# Reading a nanobody's interface with the Doc toxin

The starting design is a nanobody that lies against a largely helical surface of the bacterial toxin Doc (death on curing protein).

Target sequence: MILVWLPSADVTRYLQLDYIANDNPLAAIEQDIEIENQVDLLLEQPNMGRPGRVVTTRELVIGRTSFIVAYRIKNQRIEILRVLHGSQQWPKNMKAMLEVPKIDLQ

Starting nanobody: QVQLVESGGGMVQPGGSLRLSCAASGFTVSSSSMSWVRRAPGKGPEWVSYISSGIGFKLYADSVKGRFTISRDNAKNTLYLQMNSLKPEDTALYYCARPGPSPFSKGYWGQGTQVTVSS

Modelled complex:
């Protein structure tokens, strides 16, 4: 089984961390390390997240942060779909889950 | 076995440029967050730059922002730090690091490469 970060997850991860980094760069780094380490545990325990609000997804609550990572298991791949803040309005369906926000990577 | 080997340091005059390299083995550089940390004479470690796994979200300490650029080459499994407009205050032993649970905690560090900026 392999773990893949989809573009929607990469970009939302970037946006969440960029928001924190405006005030506290070290906190952004610490929380990104938490996301990375806890998501990597899915390789050993793919079902450790809870069943997600969107059908066919699962949700991994990232301890010591306010982030929740939406993912799915498809074709022997763990696909990371989106990094969400727990207080956000949740995507309504898979199309919204996979939507890639526009960013300018400099 | 994870190993990190820094190179590219040296002596340079103020205003000069250097590019540091960090050759990684035992893991894929793009699948891990990475940092540059420096240690100036008589001072503790100072975080310099960070790049996240995947898309590569980049952060810089205020003291180097606009002058230094972190990057990686996944084909060569190598992390870089491009240092421009160098100042005497940048004189330090520079380490690349795969951080542990925090940016300064013990993870995997190289032996460092010395950068000296003086007239």
């Amino acid at each position: 089984m392999i773990l893949v970060w989809l573009p929607s997850a990469d970009v939302t991860r970037y946006l969440q961390l960029d928001y924190i980094a405006n005030d506290n760069p070290l906190a952004a780094i610490e929380q990104d390390i938490e996301i990375e380490n806890q998501v990597d545990l899915l390789l050993e325990q793919p079902n450790m997240g809870r069943p997600g609000r969107v059908v066919t997804t699962r949700e991994l609550v990232i301890g010591r942060t306010s982030f929740i990572v939406a993912y799915r298991i498809k074709n022997q791949r763990i696909e990371i779909l989106r990094v969400l803040h727990g207080s956000q309005q949740w995507p309504k369906n898979m199309k919204a889950m996979l939507e890639v926000p526009k960013i300018d990577l400099q | 076995q994870v190993q990190l080997v820094e190179s590219g340091g040296g002596m340079v005059q103020p205003g000069g440029s250097l590019r540091l390299s960090c050759a990684a083995s035992g893991f894929t550089v793009s699948s891990s967050s990475m940092s540059w940390v420096r240690r100036a004479p008589g001072k503790g470690p100072e975080w310099v730059s960070y790049i996240s796994s995947g898309i590569g979200f980049k952060l810089y300490a205020d003291s180097v922002k606009g002058r230094f650029t972190i990057s990686r080459d996944n084909a060569k499994n190598t992390l870089y730090l491009q240092m421009n407009s160098l100042k005497p205050e940048d004189t330090a032993l520079y380490y690349c690091a795969r951080p542990g649970p925090s940016p300064f905690s013990k993870g995997y560090w190289g032996q460092g490469t010395q950068v000296t900026v003086s007239s």

Numbering is sequential along each chain, and residues are the nanobody's unless marked as Doc's. In CDR2, Tyr50 hydrogen-bonds to Doc's Asp32, and Ser53 to Doc's Arg13 and Glu36, while Ile55, Phe57 and Leu59 supply packing. Framework Trp47 and CDR3 Pro103 meet Doc's Ile29, and Pro99 rests on Doc's Ile33.

All structures and binding effects here come from computed models, not measurements.

## Ser33→Val + Pro103→Leu

What do two branched, nonpolar side chains do? They give a predicted gain, and the mutant becomes the running best. In CDR1, Val33 trades a backbone hydrogen bond to Doc's Glu36 for packing, while Leu103 keeps Doc's Ile29 but stops packing against its Glu30. Ser52 gains hydrogen bonds to Doc's Arg13 and Asp32, and Ile55 reaches Doc's Val11, so the benefit may be indirect.

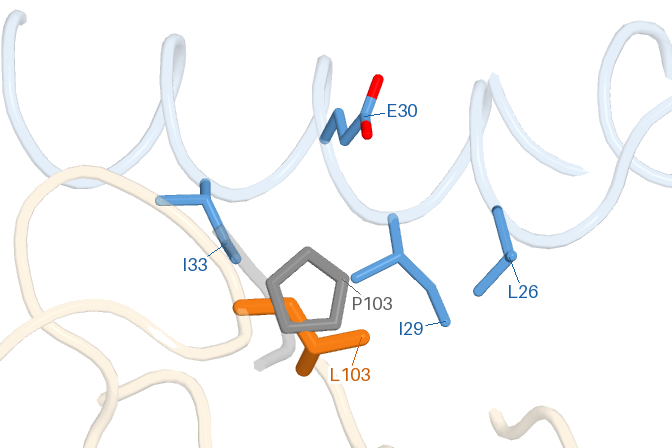
Pro103→Leu, with the old side chain gray, the new one orange, and Doc's Leu26, Ile29, Glu30 and Ile33 blue. Throughout, dashed lines are the polar contacts of just the one model drawn; a bond that most other predictions lack is treated as absent in the text.

## Val33→Ser + Gly54→His

How does restoring serine fare alongside a CDR2 histidine? The mutant ranks about level, so the running best stays. Ser33 hydrogen-bonds to Doc's Asp32 and Glu36, and His54 reaches Doc's Trp5. Losing Val33's packing and Ser52's hydrogen bonds may offset these additions.

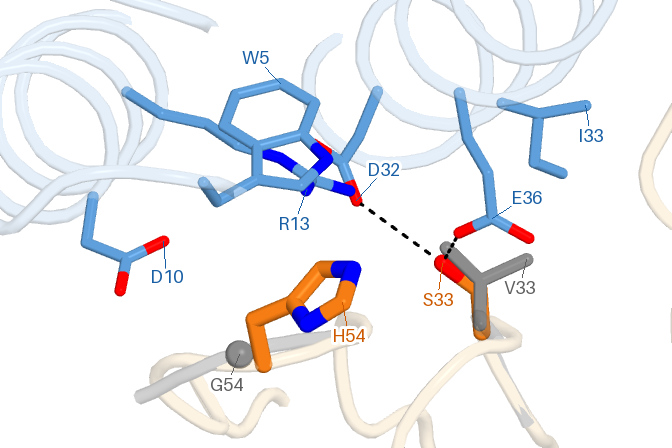
Val33→Ser + Gly54→His near Doc's Trp5, Asp32 and Glu36.

## Phe57→Glu + Leu103→Tyr

What if CDR2 gives up a ring and CDR3 acquires one? The predicted loss is large. The mutant cannot be placed reliably, so its contacts are unknown. Phe57 lay against Doc's Tyr14, Leu17 and Asp18, where glutamate would plausibly sacrifice packing and meet a like charge.

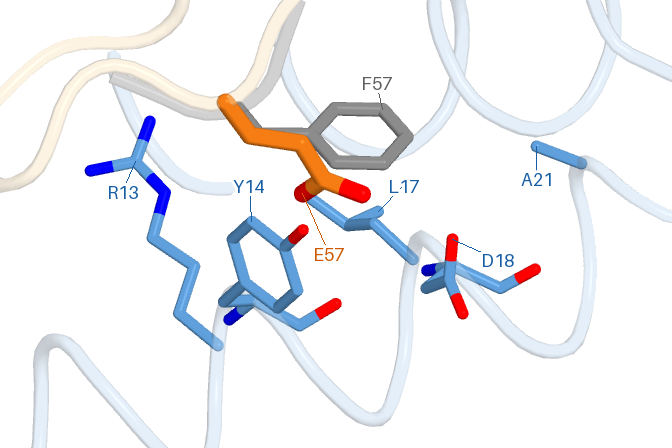
Phe57→Glu laid onto the earlier pose, beside Doc's Tyr14, Leu17 and Asp18.

## Ser31→Arg + Pro101→Asp

Do new charges in CDR1 and CDR3 matter? This mutant is expected to be a stronger binder, and both substitutions carry forward. Ser31 only grazed Doc's Glu36, whereas Arg31 lies against Doc's Trp5 and forms a salt bridge with its Asp10. Position 101 stays peripheral, which suggests arginine as the cause without isolating it.

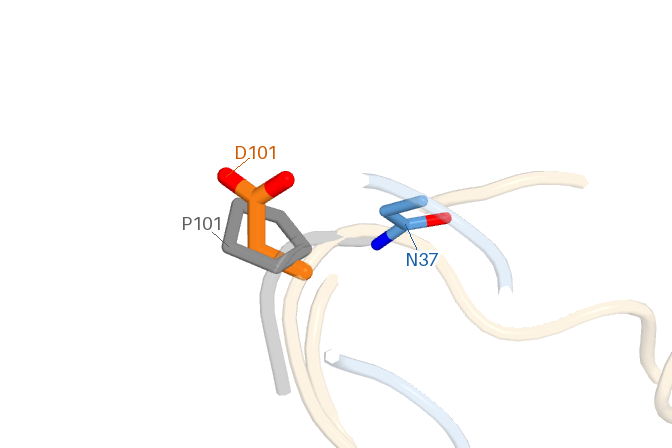
Pro101→Asp near Doc's Asn37.

## Gly54→Phe + Leu103→Phe

How do two phenylalanines fare? The mutant ranks far lower, and its binding geometry is uncertain. Gly54 sat lightly by Doc's Asp10, while Leu103 met Doc's Ile29 and, in the running best, made a backbone hydrogen bond to its Glu30. Either ring might crowd its site.

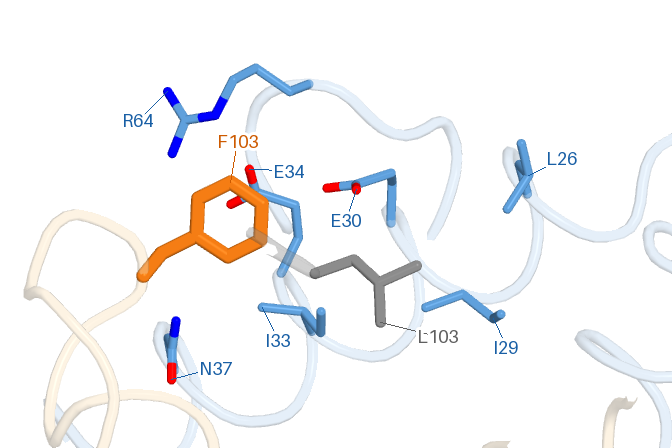
Leu103→Phe laid onto the earlier pose, near Doc's Ile29, Glu30 and Ile33.

## Gly54→Asn + Gly100→Met

What happens when two glycines gain side chains? Predicted binding hardly changes, and neither is kept. Asn54 packs against Doc's Trp5 and Asp10, hydrogen-bonding to the latter, and Met100 retains glycine's backbone hydrogen bond to Doc's Asn37. Leu103 loses its bond to Doc's Glu30, perhaps cancelling any benefit.

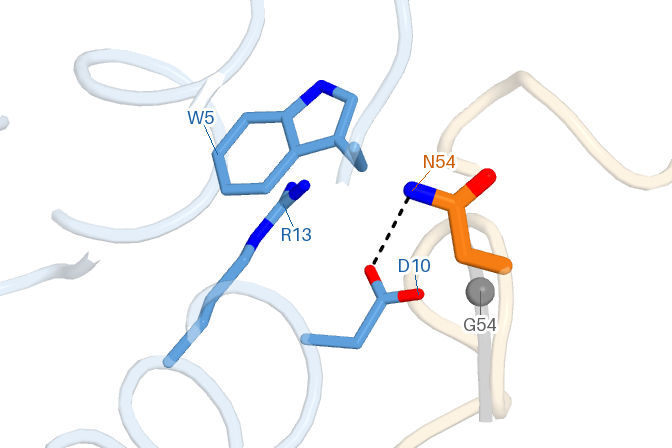
Gly54→Asn beside Doc's Trp5, Asp10 and Arg13.

## Arg31→Lys + Ile55→His

What follows from lysine in CDR1 and histidine in CDR2? A weaker binder is expected. Though still positive, Lys31 loses arginine's contacts with Doc's Trp5 and Asp10. His55 merely brushes Doc's Asp10, where isoleucine also covered its Val11, Tyr14 and Leu105. Both losses may contribute.

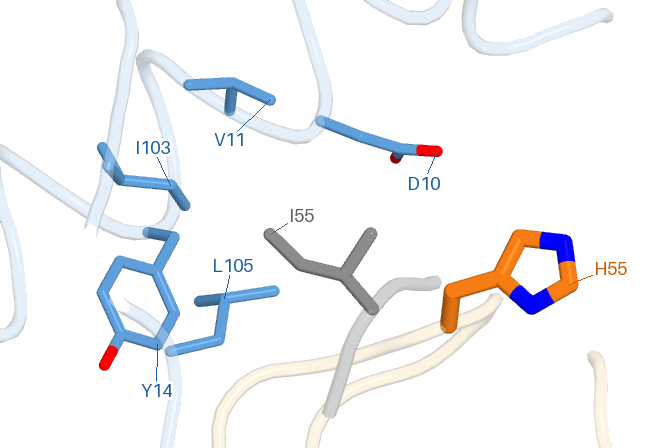
Ile55→His beside Doc's Asp10, Val11, Tyr14 and Leu105.

## Ile55→Thr + Asp101→Lys

Where does threonine plus a charge reversal rank? It ranks lower. Smaller and more polar, Thr55 keeps only Doc's Asp10 and leaves the hydrophobic patch. Lys101 remains as marginal as aspartate, making position 55 the likelier cause.

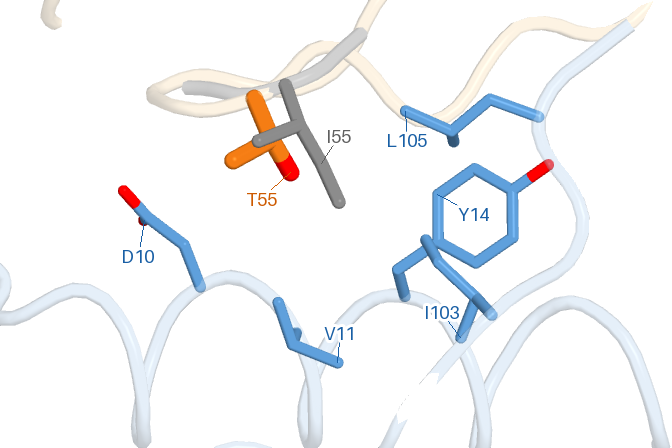
Ile55→Thr near Doc's Asp10, Val11 and Tyr14.

## Ser32→Met + Ser52→Gly

What if one serine grows and another shrinks? A large predicted loss follows. Position 32 still only skims Doc's Glu36, but Gly52 lacks the hydroxyl that bonded to Doc's Asp32. Tyr50 and Phe57 also lose some packing, suggesting that Ser52 helps seat CDR2.

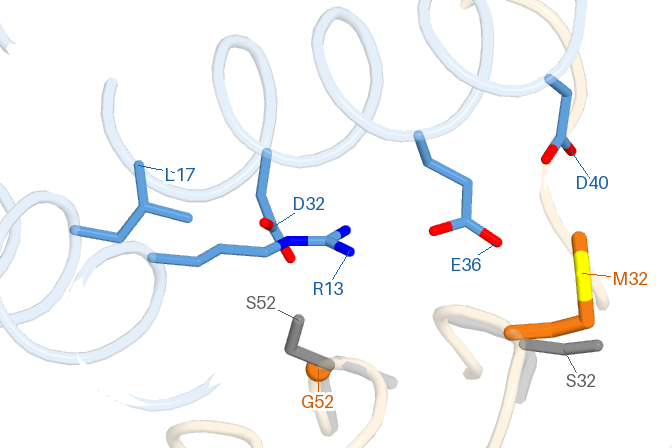
Ser32→Met + Ser52→Gly near Doc's Arg13, Asp32 and Glu36.

## Ser52→His + Ser102→Lys

How do larger polar residues compare with these serines? They rank far lower. His52 packs against and hydrogen-bonds to Doc's Arg13 but abandons its Asp32, while position 102 stays loosely engaged. The new bond apparently cannot replace the old one.

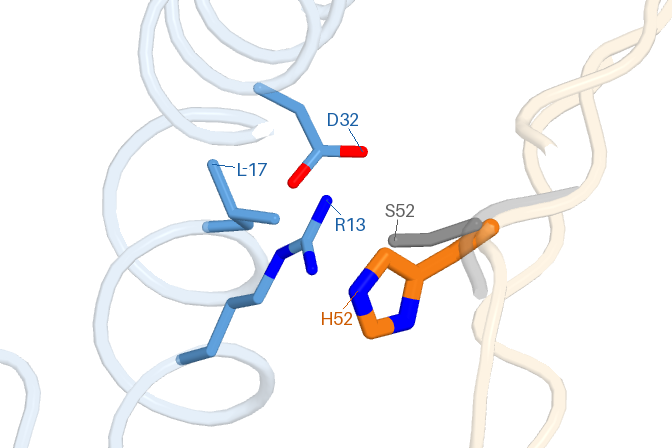
Ser52→His beside Doc's Arg13, Leu17 and Asp32.

## Ser52→Leu + Ser53→Tyr

What does bulk at neighboring CDR2 positions bring? The mutant is expected to bind much more weakly. Tyr53 preserves serine's hydrogen-bond partners and adds Doc's Trp5, but Leu52 exchanges the bond to Doc's Asp32 for packing against its Arg13. Tyr50 and Leu59 shed some packing too, consistent with a displaced loop.

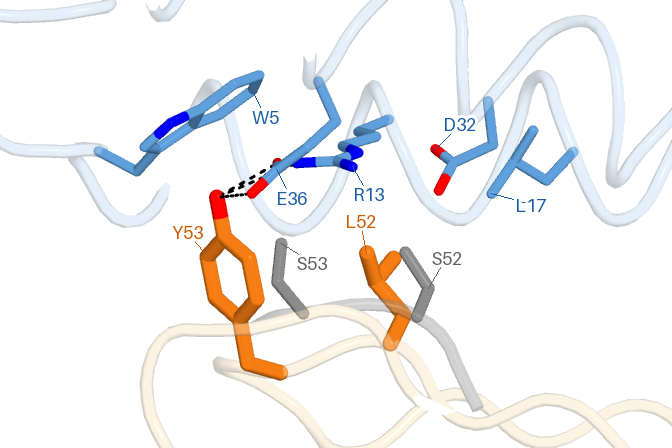
Ser52→Leu + Ser53→Tyr near Doc's Trp5, Arg13, Asp32 and Glu36.

## Ser53→Leu + Ile55→Val

How does CDR2 take leucine and valine? The predicted loss is large, with no dependable placement on Doc. Leucine cannot reproduce Ser53's hydrogen bonds to Doc's Arg13 and Glu36, and valine may underfill Ile55's patch, though both explanations are tentative.

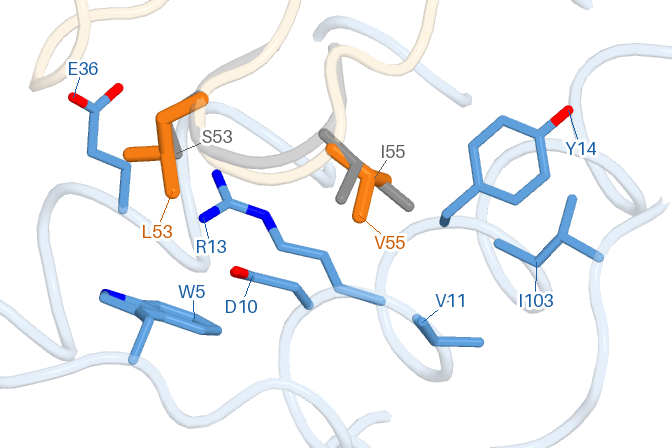
Ser53→Leu + Ile55→Val laid onto the earlier pose, near Doc's Val11, Arg13 and Glu36.

## Ser53→His + Pro99→Leu

What about histidine at 53 with leucine in CDR3? This pair ranks far lower. His53 packs against Doc's Trp5 and Arg13 without serine's hydrogen bonds, and Leu99, like proline, meets Doc's Ile33. Tyr50 loses that same target residue and Leu103 its backbone bond, hinting at a wider disturbance.

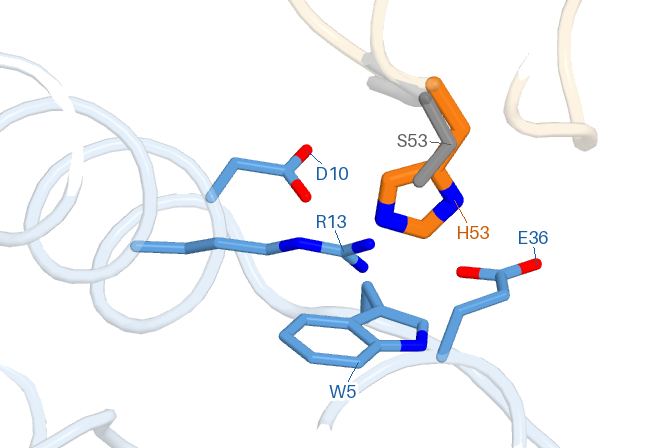
Ser53→His beside Doc's Trp5, Arg13 and Glu36.

## Ile55→Thr + Asp101→Pro

How does threonine fare when proline returns to 101? The result is a predicted loss. Thr55 again gives up Doc's Val11, Tyr14 and Leu105, while position 101 stays at the fringe. Similar outcomes with different partners point toward position 55, although both mutants also remove Asp101.

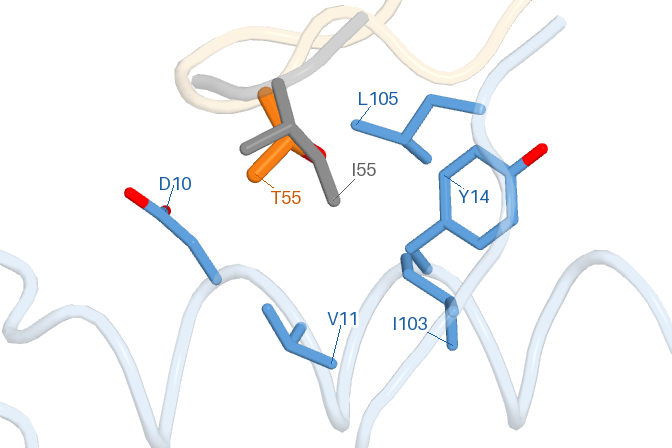
Ile55→Thr beside Doc's Val11, Tyr14 and Leu105.

## Gly100→Met + Leu103→Arg

What do two long side chains do in CDR3? They bring a large predicted gain and join the running best. Met100 keeps the backbone bond to Doc's Asn37, and Ser102 now packs against Doc's Glu30. Yet Arg103 replaces leucine's contacts with nothing lasting, Ser53 loses its hydrogen bonds, and Leu59 leaves Doc's Ala21. The contacts do not explain this result.

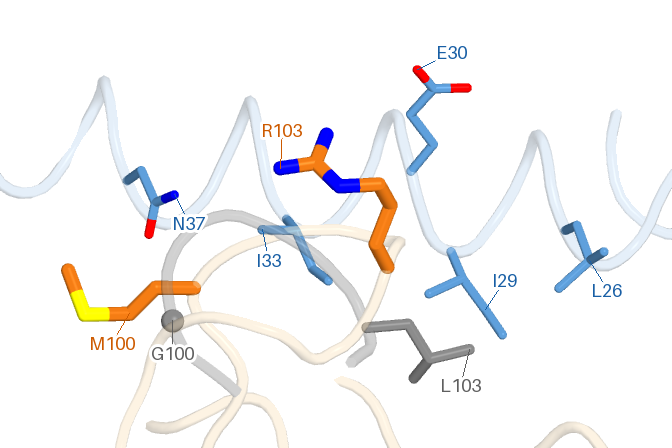
Gly100→Met + Leu103→Arg near Doc's Ile29, Glu30 and Asn37.

## Gly54→Pro + Asp101→Leu

How does a stiffer CDR2 combine with a less polar CDR3? A much weaker binder is expected. Both positions go from glancing contact to packing, Pro54 against Doc's Asp10 and Leu101 against its Ile33 and Glu34. However, Arg31 loses Doc's Trp5 and Asp10, and the backbone bond to Doc's Asn37 shifts from Met100 to Leu101. Arg103 gains a salt bridge to Doc's Glu34 but approaches its like-charged Arg64. These disruptions may outweigh the additions.

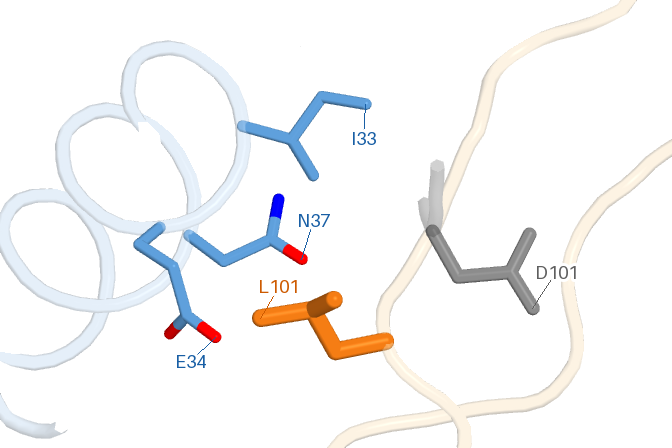
Asp101→Leu beside Doc's Ile33, Glu34 and Asn37.

## Ser52→Arg + Phe104→Lys

What comes of adding positive charge to CDR2 and CDR3? The mutant ranks far lower, and no trustworthy bound arrangement emerges. Phe104 scarcely reached Doc's Ile29, whereas Ser52 bonded to its Asp32. Arginine may be too large there despite its complementary charge.

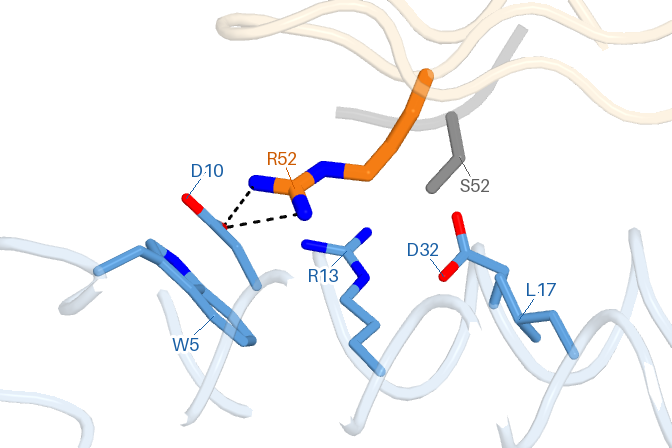
Ser52→Arg near Doc's Arg13, Leu17 and Asp32.

## What Doc wants from a binder

The overall best carries Ser31→Arg + Ser33→Val + Gly100→Met + Pro101→Asp + Pro103→Arg. It has a confidently modelled interface and is expected to be a much stronger binder than the start.

Final nanobody: QVQLVESGGGMVQPGGSLRLSCAASGFTVSRSVMSWVRRAPGKGPEWVSYISSGIGFKLYADSVKGRFTISRDNAKNTLYLQMNSLKPEDTALYYCARPMDSRFSKGYWGQGTQVTVSS

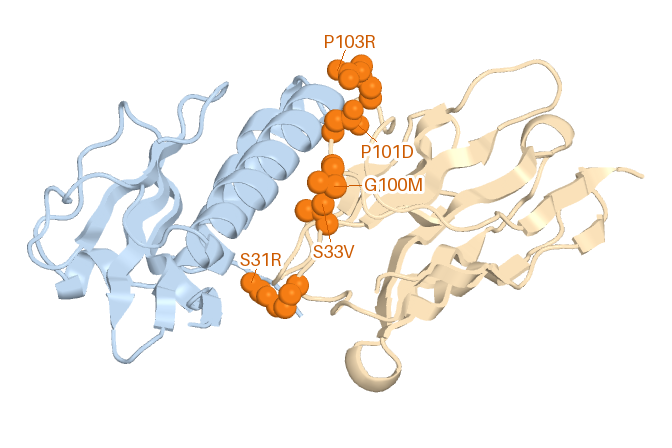
The final complex, with Doc pale blue, the nanobody pale orange and side chains that differ from the start as orange spheres.

Because substitutions come in pairs, individual preferences are inferences. The predictions favor a hydrophobic core: Ile55 against Doc's Val11, Tyr14 and Leu105, Phe57 against Doc's Tyr14 and Leu17, and Trp47, Tyr50, Leu59 and Pro99 over Doc's Ile29 and Ile33. Around it, they favor Arg31 reaching Doc's Trp5 and Asp10, compact Val33 by Doc's Glu36, and the hydroxyls of Tyr50 and Ser52 bonding to Doc's Asp32. Met100 and Arg103 are favored together, for unclear reasons.

They disfavor replacing Ser52, making position 55 or 57 polar, and enlarging Ser53, whose small size may matter more than its hydrogen bonds. Position 54 accepts histidine or asparagine in the pairs tried, while pairs containing phenylalanine or proline there rank far lower. Extra contacts alone are no guarantee of a predicted gain.